Mutating a minibinder against an ArsR family transcriptional regulator

The starting design is a 74-residue minibinder modelled against an ArsR family transcriptional regulator from Tistrella.

Target sequence: MTERDLTDRMDPAAGRRLAILRILIDQDGAANESVIGTNLWALQYRGLASAPDTVRADLDHLRDAGLVRTDWYRGMVMGAEITPRGRLYLRRQVPAVPGVAYPLIGD

Starting design: MEFVEAYIQDKKGNVLKKISLSEVPAELMELAFELAEENKRFSGFPGSPIWIRLPDGNVLYLVPKEFKKRLEEQ

Here is the predicted structure of the unmutated complex.
Amino acid sequence: MTERDLTDRMDPAAGRRLAILRILIDQDGAANESVIGTNLWALQYRGLASAPDTVRADLDHLRDAGLVRTDWYRGMVMGAEITPRGRLYLRRQVPAVPGVAYPLIGD
Amino acid sequence: MEFVEAYIQDKKGNVLKKISLSEVPAELMELAFELAEENKRFSGFPGSPIWIRLPDGNVLYLVPKEFKKRLEEQ
């Protein structure tokens, strides 16, 4: 584990963003922001860590990194879908990106 | 799906006020029911809350009966 990987694991946002990718896999590849927030809450991300702005910012980060794509439903609700690159990220088949924890071997 | 509580929250999730379900515009209740049906298929947590972003930037937060029951069991 590199120093950068350790720093990402110590950063709660980086861990949360990796969790979002796993949530999307569990949701058959796609979910809206309220489903994502509820699943983060169930994984013990509480308070601000699963709030609307936090989920939105995490999705923006993941979209900018190419790991998810996002759409708007009626301009009111953001939906997210994991990309092929995001699926490869979960298998360590593409390089680690800043601000998203990298899965450990055996995860 | 049955909603039991409604709140106006800010973008950070702070409750600004609780409102009655009858105060929620019918168009937004219709959207909430559509999202709840979609969520049944994809949620790993039954009865996920629904949040709908309002034009002023605040969020309408709707609490399903199942979610409130689960909170009370914690």
């Amino acid at each position: 584990m590199t120093e950068r990987d350790l720093t990402d694991r110590m950063d709660p946002a980086a861990g949360r963003r990796l969790a979002i990718l796993r949530i999307l896999i569990d949701q058959d590849g796609a979910a809206n922001e309220s489903v994502i927030g509820t699943n983060l809450w169930a994984l013990q991300y509480r308070g601000l860590a699963s709030a609307p702005d936090t989920v939105r910012a995490d999705l923006d980060h993941l979209r900018d990194a190419g790991l998810v794509r996002t759409d708007w439903y009626r301009g009111m609700v953001m939906g997210a879908e994991i990309t092929p690159r995001g699926r490869l990220y979960l298998r360590r088949q593409v390089p680690a990106v800043p601000g998203v924890a990298y899965p450990l071997i055996g995860d | 799906m049955e909603f039991v509580e409604a709140y106006i929250q800010d973008k950070k999730g702070n409750v600004l006020k609780k409102i009655s379900l009858s105060e929620v515009p019918a168009e937004l209740m219709e959207l909430a029911f559509e999202l709840a049906e979609e969520n049944k298929r994809f949620s790993g947590f039954p009865g996920s809350p629904i949040w709908i972003r309002l034009p002023d930037g605040n969020v309408l937060y709707l609490v399903p009966k199942e979610f409130k029951k689960r909170l009370e069991e914690q």

The binder's first helix lies against the target's Y73, R74, M76 and V77. Its third strand runs alongside the target's M76 and sets binder W51 among the target's E33, S34, G37, A51, P52 and V55. The loop leading into that strand lies over the target's T38, and the binder's second helix meets the target's W41.

All structures and binding effects described here are predicted by computation, and none has been measured. Each mutant is compared with the parent, meaning the best design so far, and mutations always refer to binder residues.

The first mutant is L28I, in the first helix, where leucine rests against the target's M76. It ranks about level with the parent and is not kept. Isoleucine touches the same methionine, which suggests that either hydrophobic shape serves here.

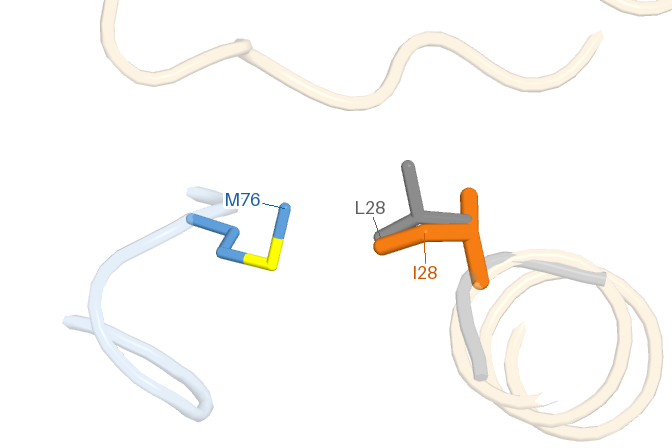
L28I beside target M76, with the old side chain in gray, the new one in orange and target residues in blue. The close-ups each come from a single predicted structure, whose polar contacts are dashed; the discussion ignores those that don't recur across predictions.

I52V shortens a third-strand side chain that also lies against the target's M76. The mutation is predicted to be tolerated, with no gain, so the parent stays. Valine touches the target's M76 and V77, while binder W51 loses contact with the target's A51. These small shifts may offset each other.

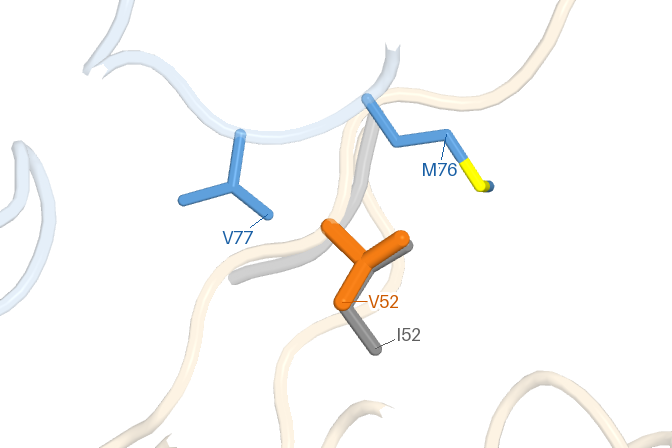
I52V with target M76 and V77.

In the second helix, F67V replaces a phenylalanine that sits against the target's W41. Computed binding goes down, and the mutation is dropped. The model cannot place this mutant with confidence, so its contacts are unknown. A plausible explanation is that valine is too small to cover a tryptophan ring as phenylalanine does.

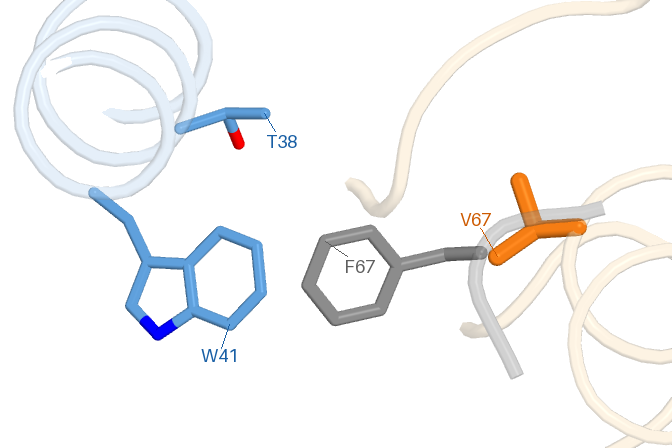
F67V with target T38 and W41.

K11A trims a loop lysine that touches the target's D53 and forms a backbone-to-backbone hydrogen bond with it. This mutant ranks better and becomes the parent. Alanine keeps both interactions, although binder R53 loses its backbone hydrogen bond to the target's M76. The contacts do not explain the gain, but they suggest that position 11 works through its backbone and has no need of a long, charged side chain.

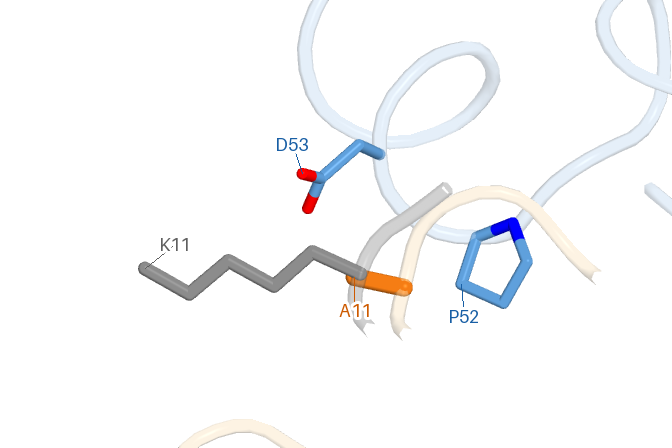
K11A with target P52 and D53.

The next mutant is L35Y+F42M. In the parent, L35 of the first helix lies against the target's Y73 and V77, and the loop residue F42 only grazes the target's Q27 and D28. The calculation disfavors the pair, and neither is kept. Tyrosine retains the target's V77 but trades Y73 for N32, methionine just brushes the target's Q27, and binder W51 gains a backbone hydrogen bond to the target's S34. The bulkier, more polar tyrosine may fit the leucine's site poorly, but the two mutations cannot be judged separately.

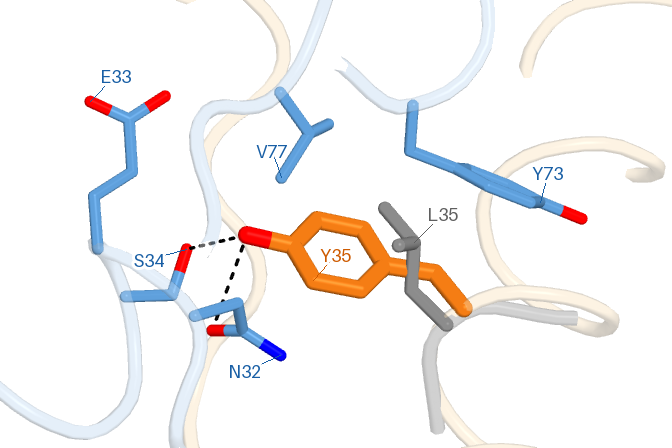
L35Y with target N32, E33, S34, Y73 and V77.

R53K changes the kind of positive side chain on the third strand. In the parent, the arginine forms a salt bridge with the target's D53 but also presses against the target's R56, a like charge. The modelled interface improves, and R53K is carried forward. Lysine lies against the target's W72 and M76, and the backbone hydrogen bond to M76 returns, while binder L35 loses touch with the target's Y73. Relief from charge repulsion, together with packing along the lysine's hydrocarbon stem, probably outweighs the lost salt bridge.

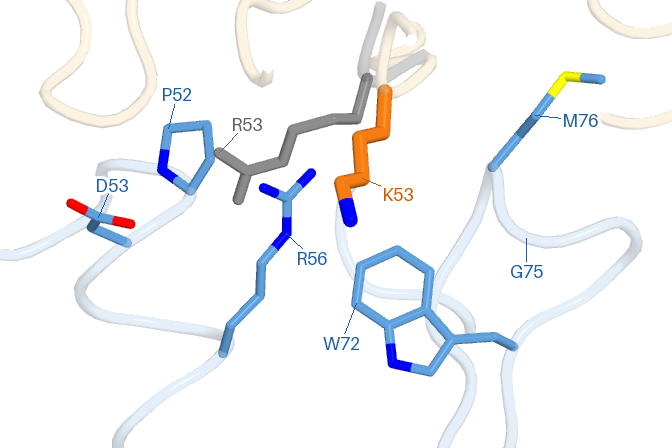
R53K with target P52, D53, R56, W72, G75 and M76.

S48V alters the loop before the third strand, where serine touches the target's T38. It is predicted to be advantageous and joins K11A and R53K in the parent. Valine settles against the target's S34 and V35, although binder S43 gives up a backbone hydrogen bond to the target's Q27. A branched, nonpolar side chain likely covers this stretch of target helix better than a small hydroxyl group does.

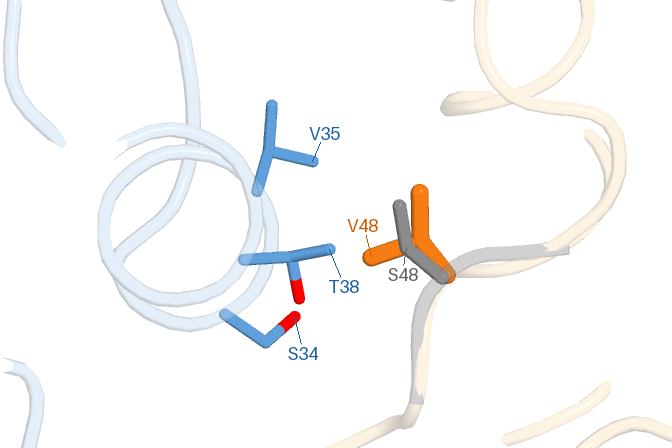
S48V with target S34, V35 and T38.

L31F puts an aromatic ring in the first helix, in place of a leucine that contacts the target's Y73 and M76. The mutant ranks worse and is set aside. Phenylalanine keeps both neighbors and also reaches the target's R74 and V77, so the contacts offer no clear reason for the decline. Touching more of the target does not by itself mean a better fit.

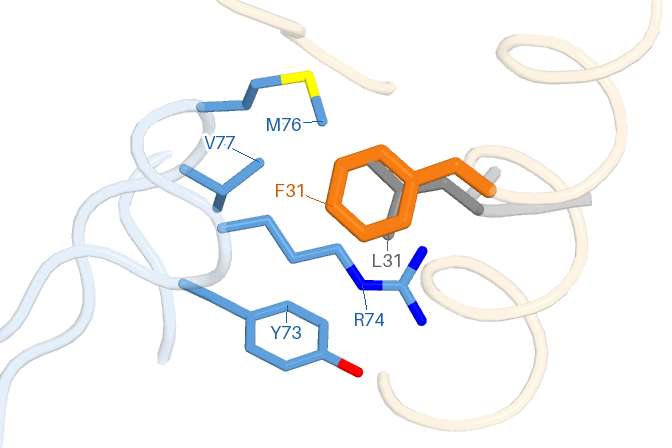
L31F with target Y73, R74, M76 and V77.

I52V is now tried in the parent carrying K11A, S48V and R53K, where isoleucine still rests on the target's M76. This time computed binding falls sharply, and isoleucine stays. Valine touches the target's M76 but does not reach V77 as it did before. That difference hardly accounts for so large a drop. The intervening mutations may have left the strand more dependent on isoleucine's extra carbon, and the result shows that tolerance in one parent need not carry over to another.

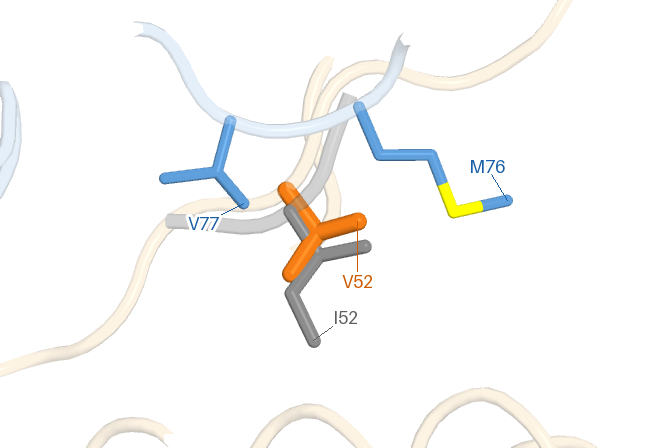
I52V with target M76 and V77.

K53L removes the charge from the lysine that lies against the target's W72 and M76 and bonds to the M76 backbone. It is predicted to be severely damaging and is discarded. Leucine keeps all of those interactions. Elsewhere, binder K12 loses a salt bridge with the target's D53, and binder S43 regains its hydrogen bond to the target's Q27. Since the local contacts are unchanged, the cause is uncertain, but a branched, wholly nonpolar side chain may be ill suited to a site with charged neighbors.

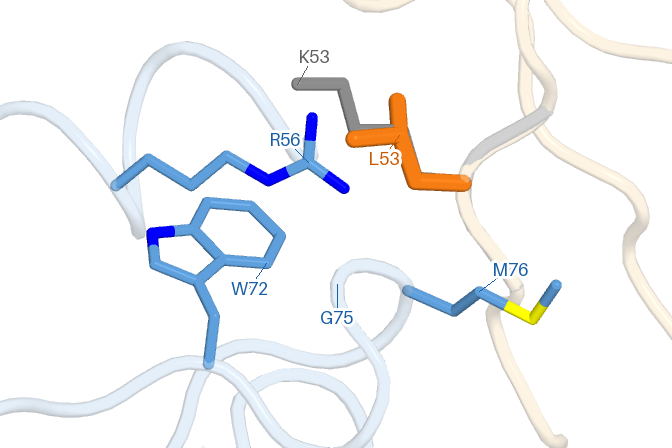
K53L with target R56, W72, G75 and M76.

E34H+V48A changes two sites at once. Binder E34, in the first helix, hydrogen-bonds to the target's Y73, and binder V48 sits on the target's S34 and V35. The modelled interface deteriorates, so the parent is unchanged. Histidine makes no lasting contact with the target, and alanine touches only the target's T38, as serine once did. Either the lost hydrogen bond or the reduced nonpolar cover could be responsible, and this mutant cannot distinguish them.

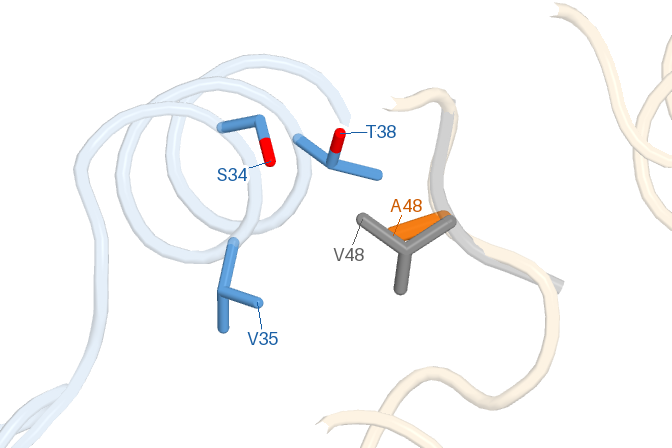
V48A with target S34, V35 and T38.

K53S puts a small polar residue in place of the lysine lying along the target's W72 and M76. It ranks worse than the parent, and lysine is retained. Serine keeps the packing and backbone pairing with the target's M76 and adds hydrogen bonds to the target's R56 and the M76 backbone, but it no longer reaches W72. Taken together, the variants suggest that this position suits a long, slender stem with a polar tip. Serine lacks the reach, leucine lacks the tip, and arginine crowds the target's R56.

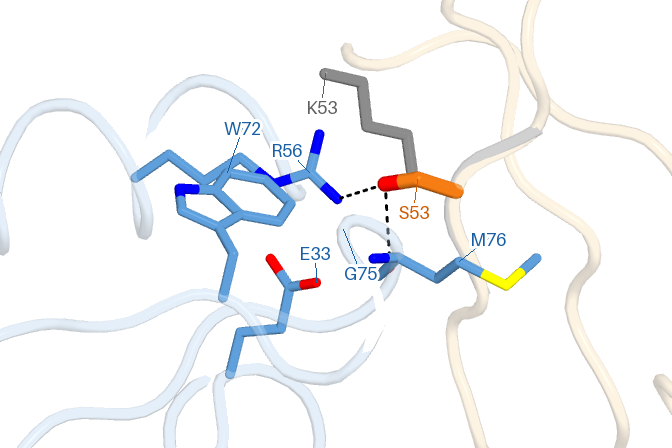
K53S with target E33, R56, W72, G75 and M76.

Q9I+G44S changes a glutamine in the first strand and a glycine in a loop, neither of which has a stable contact with the target. The calculation favors this mutant, and both mutations enter the parent. Isoleucine now lies against the target's P52, while serine remains out of steady contact and binder K12 loses its salt bridge with the target's D53. Nonpolar packing on the proline ring is an appealing explanation, but serine could also help by restricting the loop's flexibility, so neither can take sole credit.

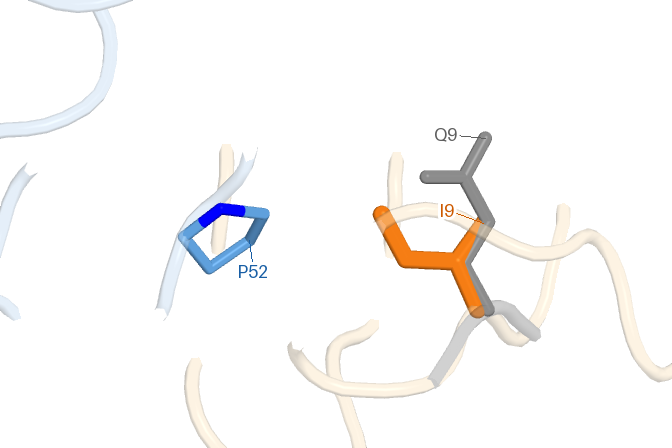
Q9I with target P52.

S22E+L31F pairs a change at a loop serine that makes no regular target contact with replacement of the leucine resting on the target's Y73 and M76. Computed binding is essentially unchanged, and the pair is not adopted. Glutamate also stays clear of the target. Phenylalanine again extends to the target's R74 and V77, while binder E34 stops packing against the target's Y73, so the added contact may simply offset the lost one.

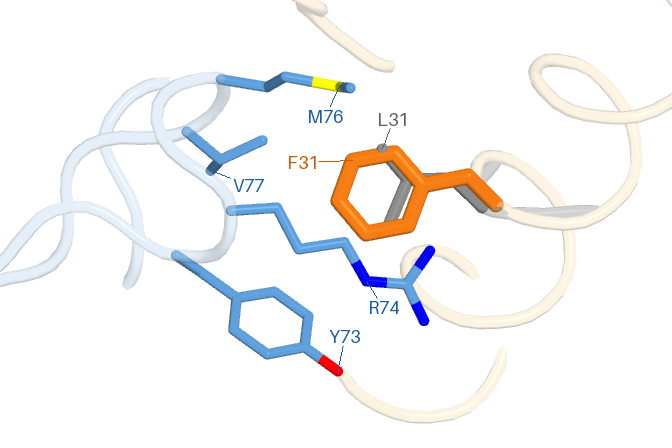
L31F, from the double mutant, with target Y73, R74, M76 and V77.

L31F is then made alone in the same parent, again replacing the leucine against the target's Y73 and M76. It is predicted to be tolerated but brings no advantage, so leucine remains. The contacts shift just as they did in the double mutant, which suggests that S22E contributed little there. Phenylalanine has widened the contact in both parents without improving either, and the contacts do not show why its earlier penalty is absent now.

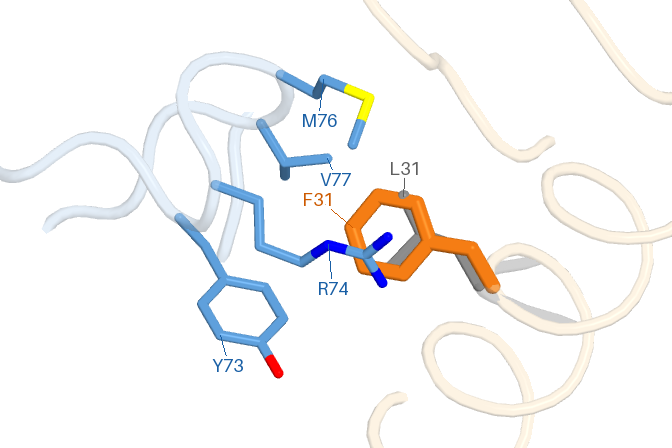
L31F with target Y73, R74, M76 and V77.

S22E+F42N combines the same noncontacting loop position with a change to the phenylalanine that now lies against the target's Q27. The mutant ranks about the same as the parent and is not carried forward. Glutamate again finds no steady partner, and asparagine only skims the target's Q27. Unless the two mutations mask each other, the ring at position 42 appears to add little.

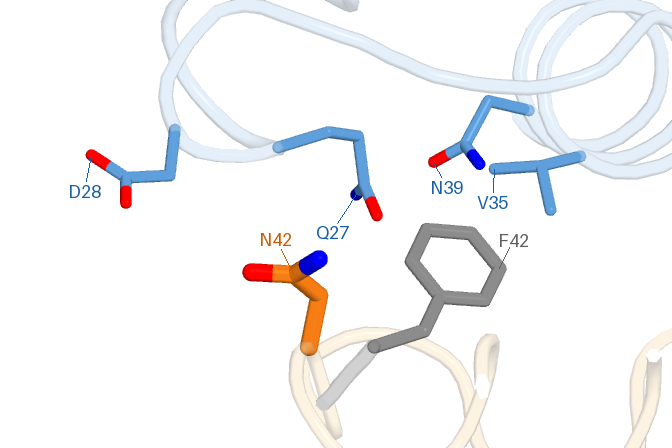
F42N with target Q27, D28, V35 and N39.

The best design overall is therefore Q9I+K11A+G44S+S48V+R53K. It ranks far better than the starting design, and its interface is predicted with confidence.

Final design: MEFVEAYIIDAKGNVLKKISLSEVPAELMELAFELAEENKRFSSFPGVPIWIKLPDGNVLYLVPKEFKKRLEEQ

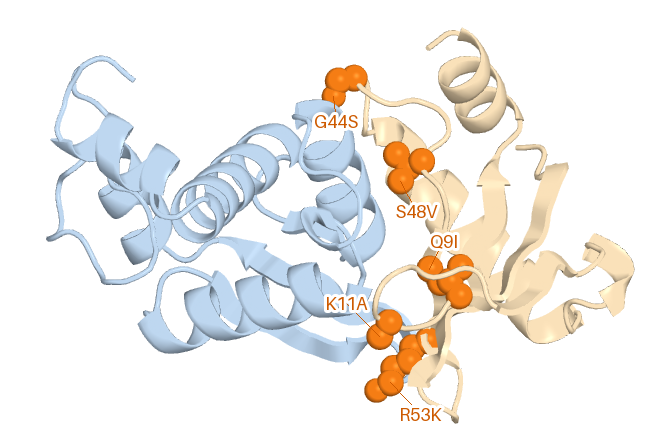
The final complex, with the target in pale blue, the binder in pale orange and side chains that differ from the start as orange spheres.

For this target, the predictions favor a largely nonpolar interface organized around the binder's third strand. Binder W51, never mutated here, spans the target's surface from E33 to V55. Beside it, the calculation prefers isoleucine at position 52 against the target's M76, and lysine at position 53, with its stem on the target's W72 and its backbone paired with M76. Medium-sized aliphatic residues at binder positions 28, 31 and 35 cover the target's Y73, M76 and V77, while binder E34 supplies a hydrogen bond to Y73 and a salt bridge to R74.

Around that center, the predictions favor valine at binder position 48 over the target's V35 and T38, phenylalanine at 67 against the target's W41, and alanine at 11, whose backbone bonds to the target's D53. Isoleucine at binder position 9 lies on the target's P52 and is favored together with serine at 44. Binder positions 22 and 42 appear permissive. The calculations argue against shrinking binder positions 52 or 67 to valine, against arginine, leucine or serine at 53, and against adding bulk at 31 merely to touch more of the target.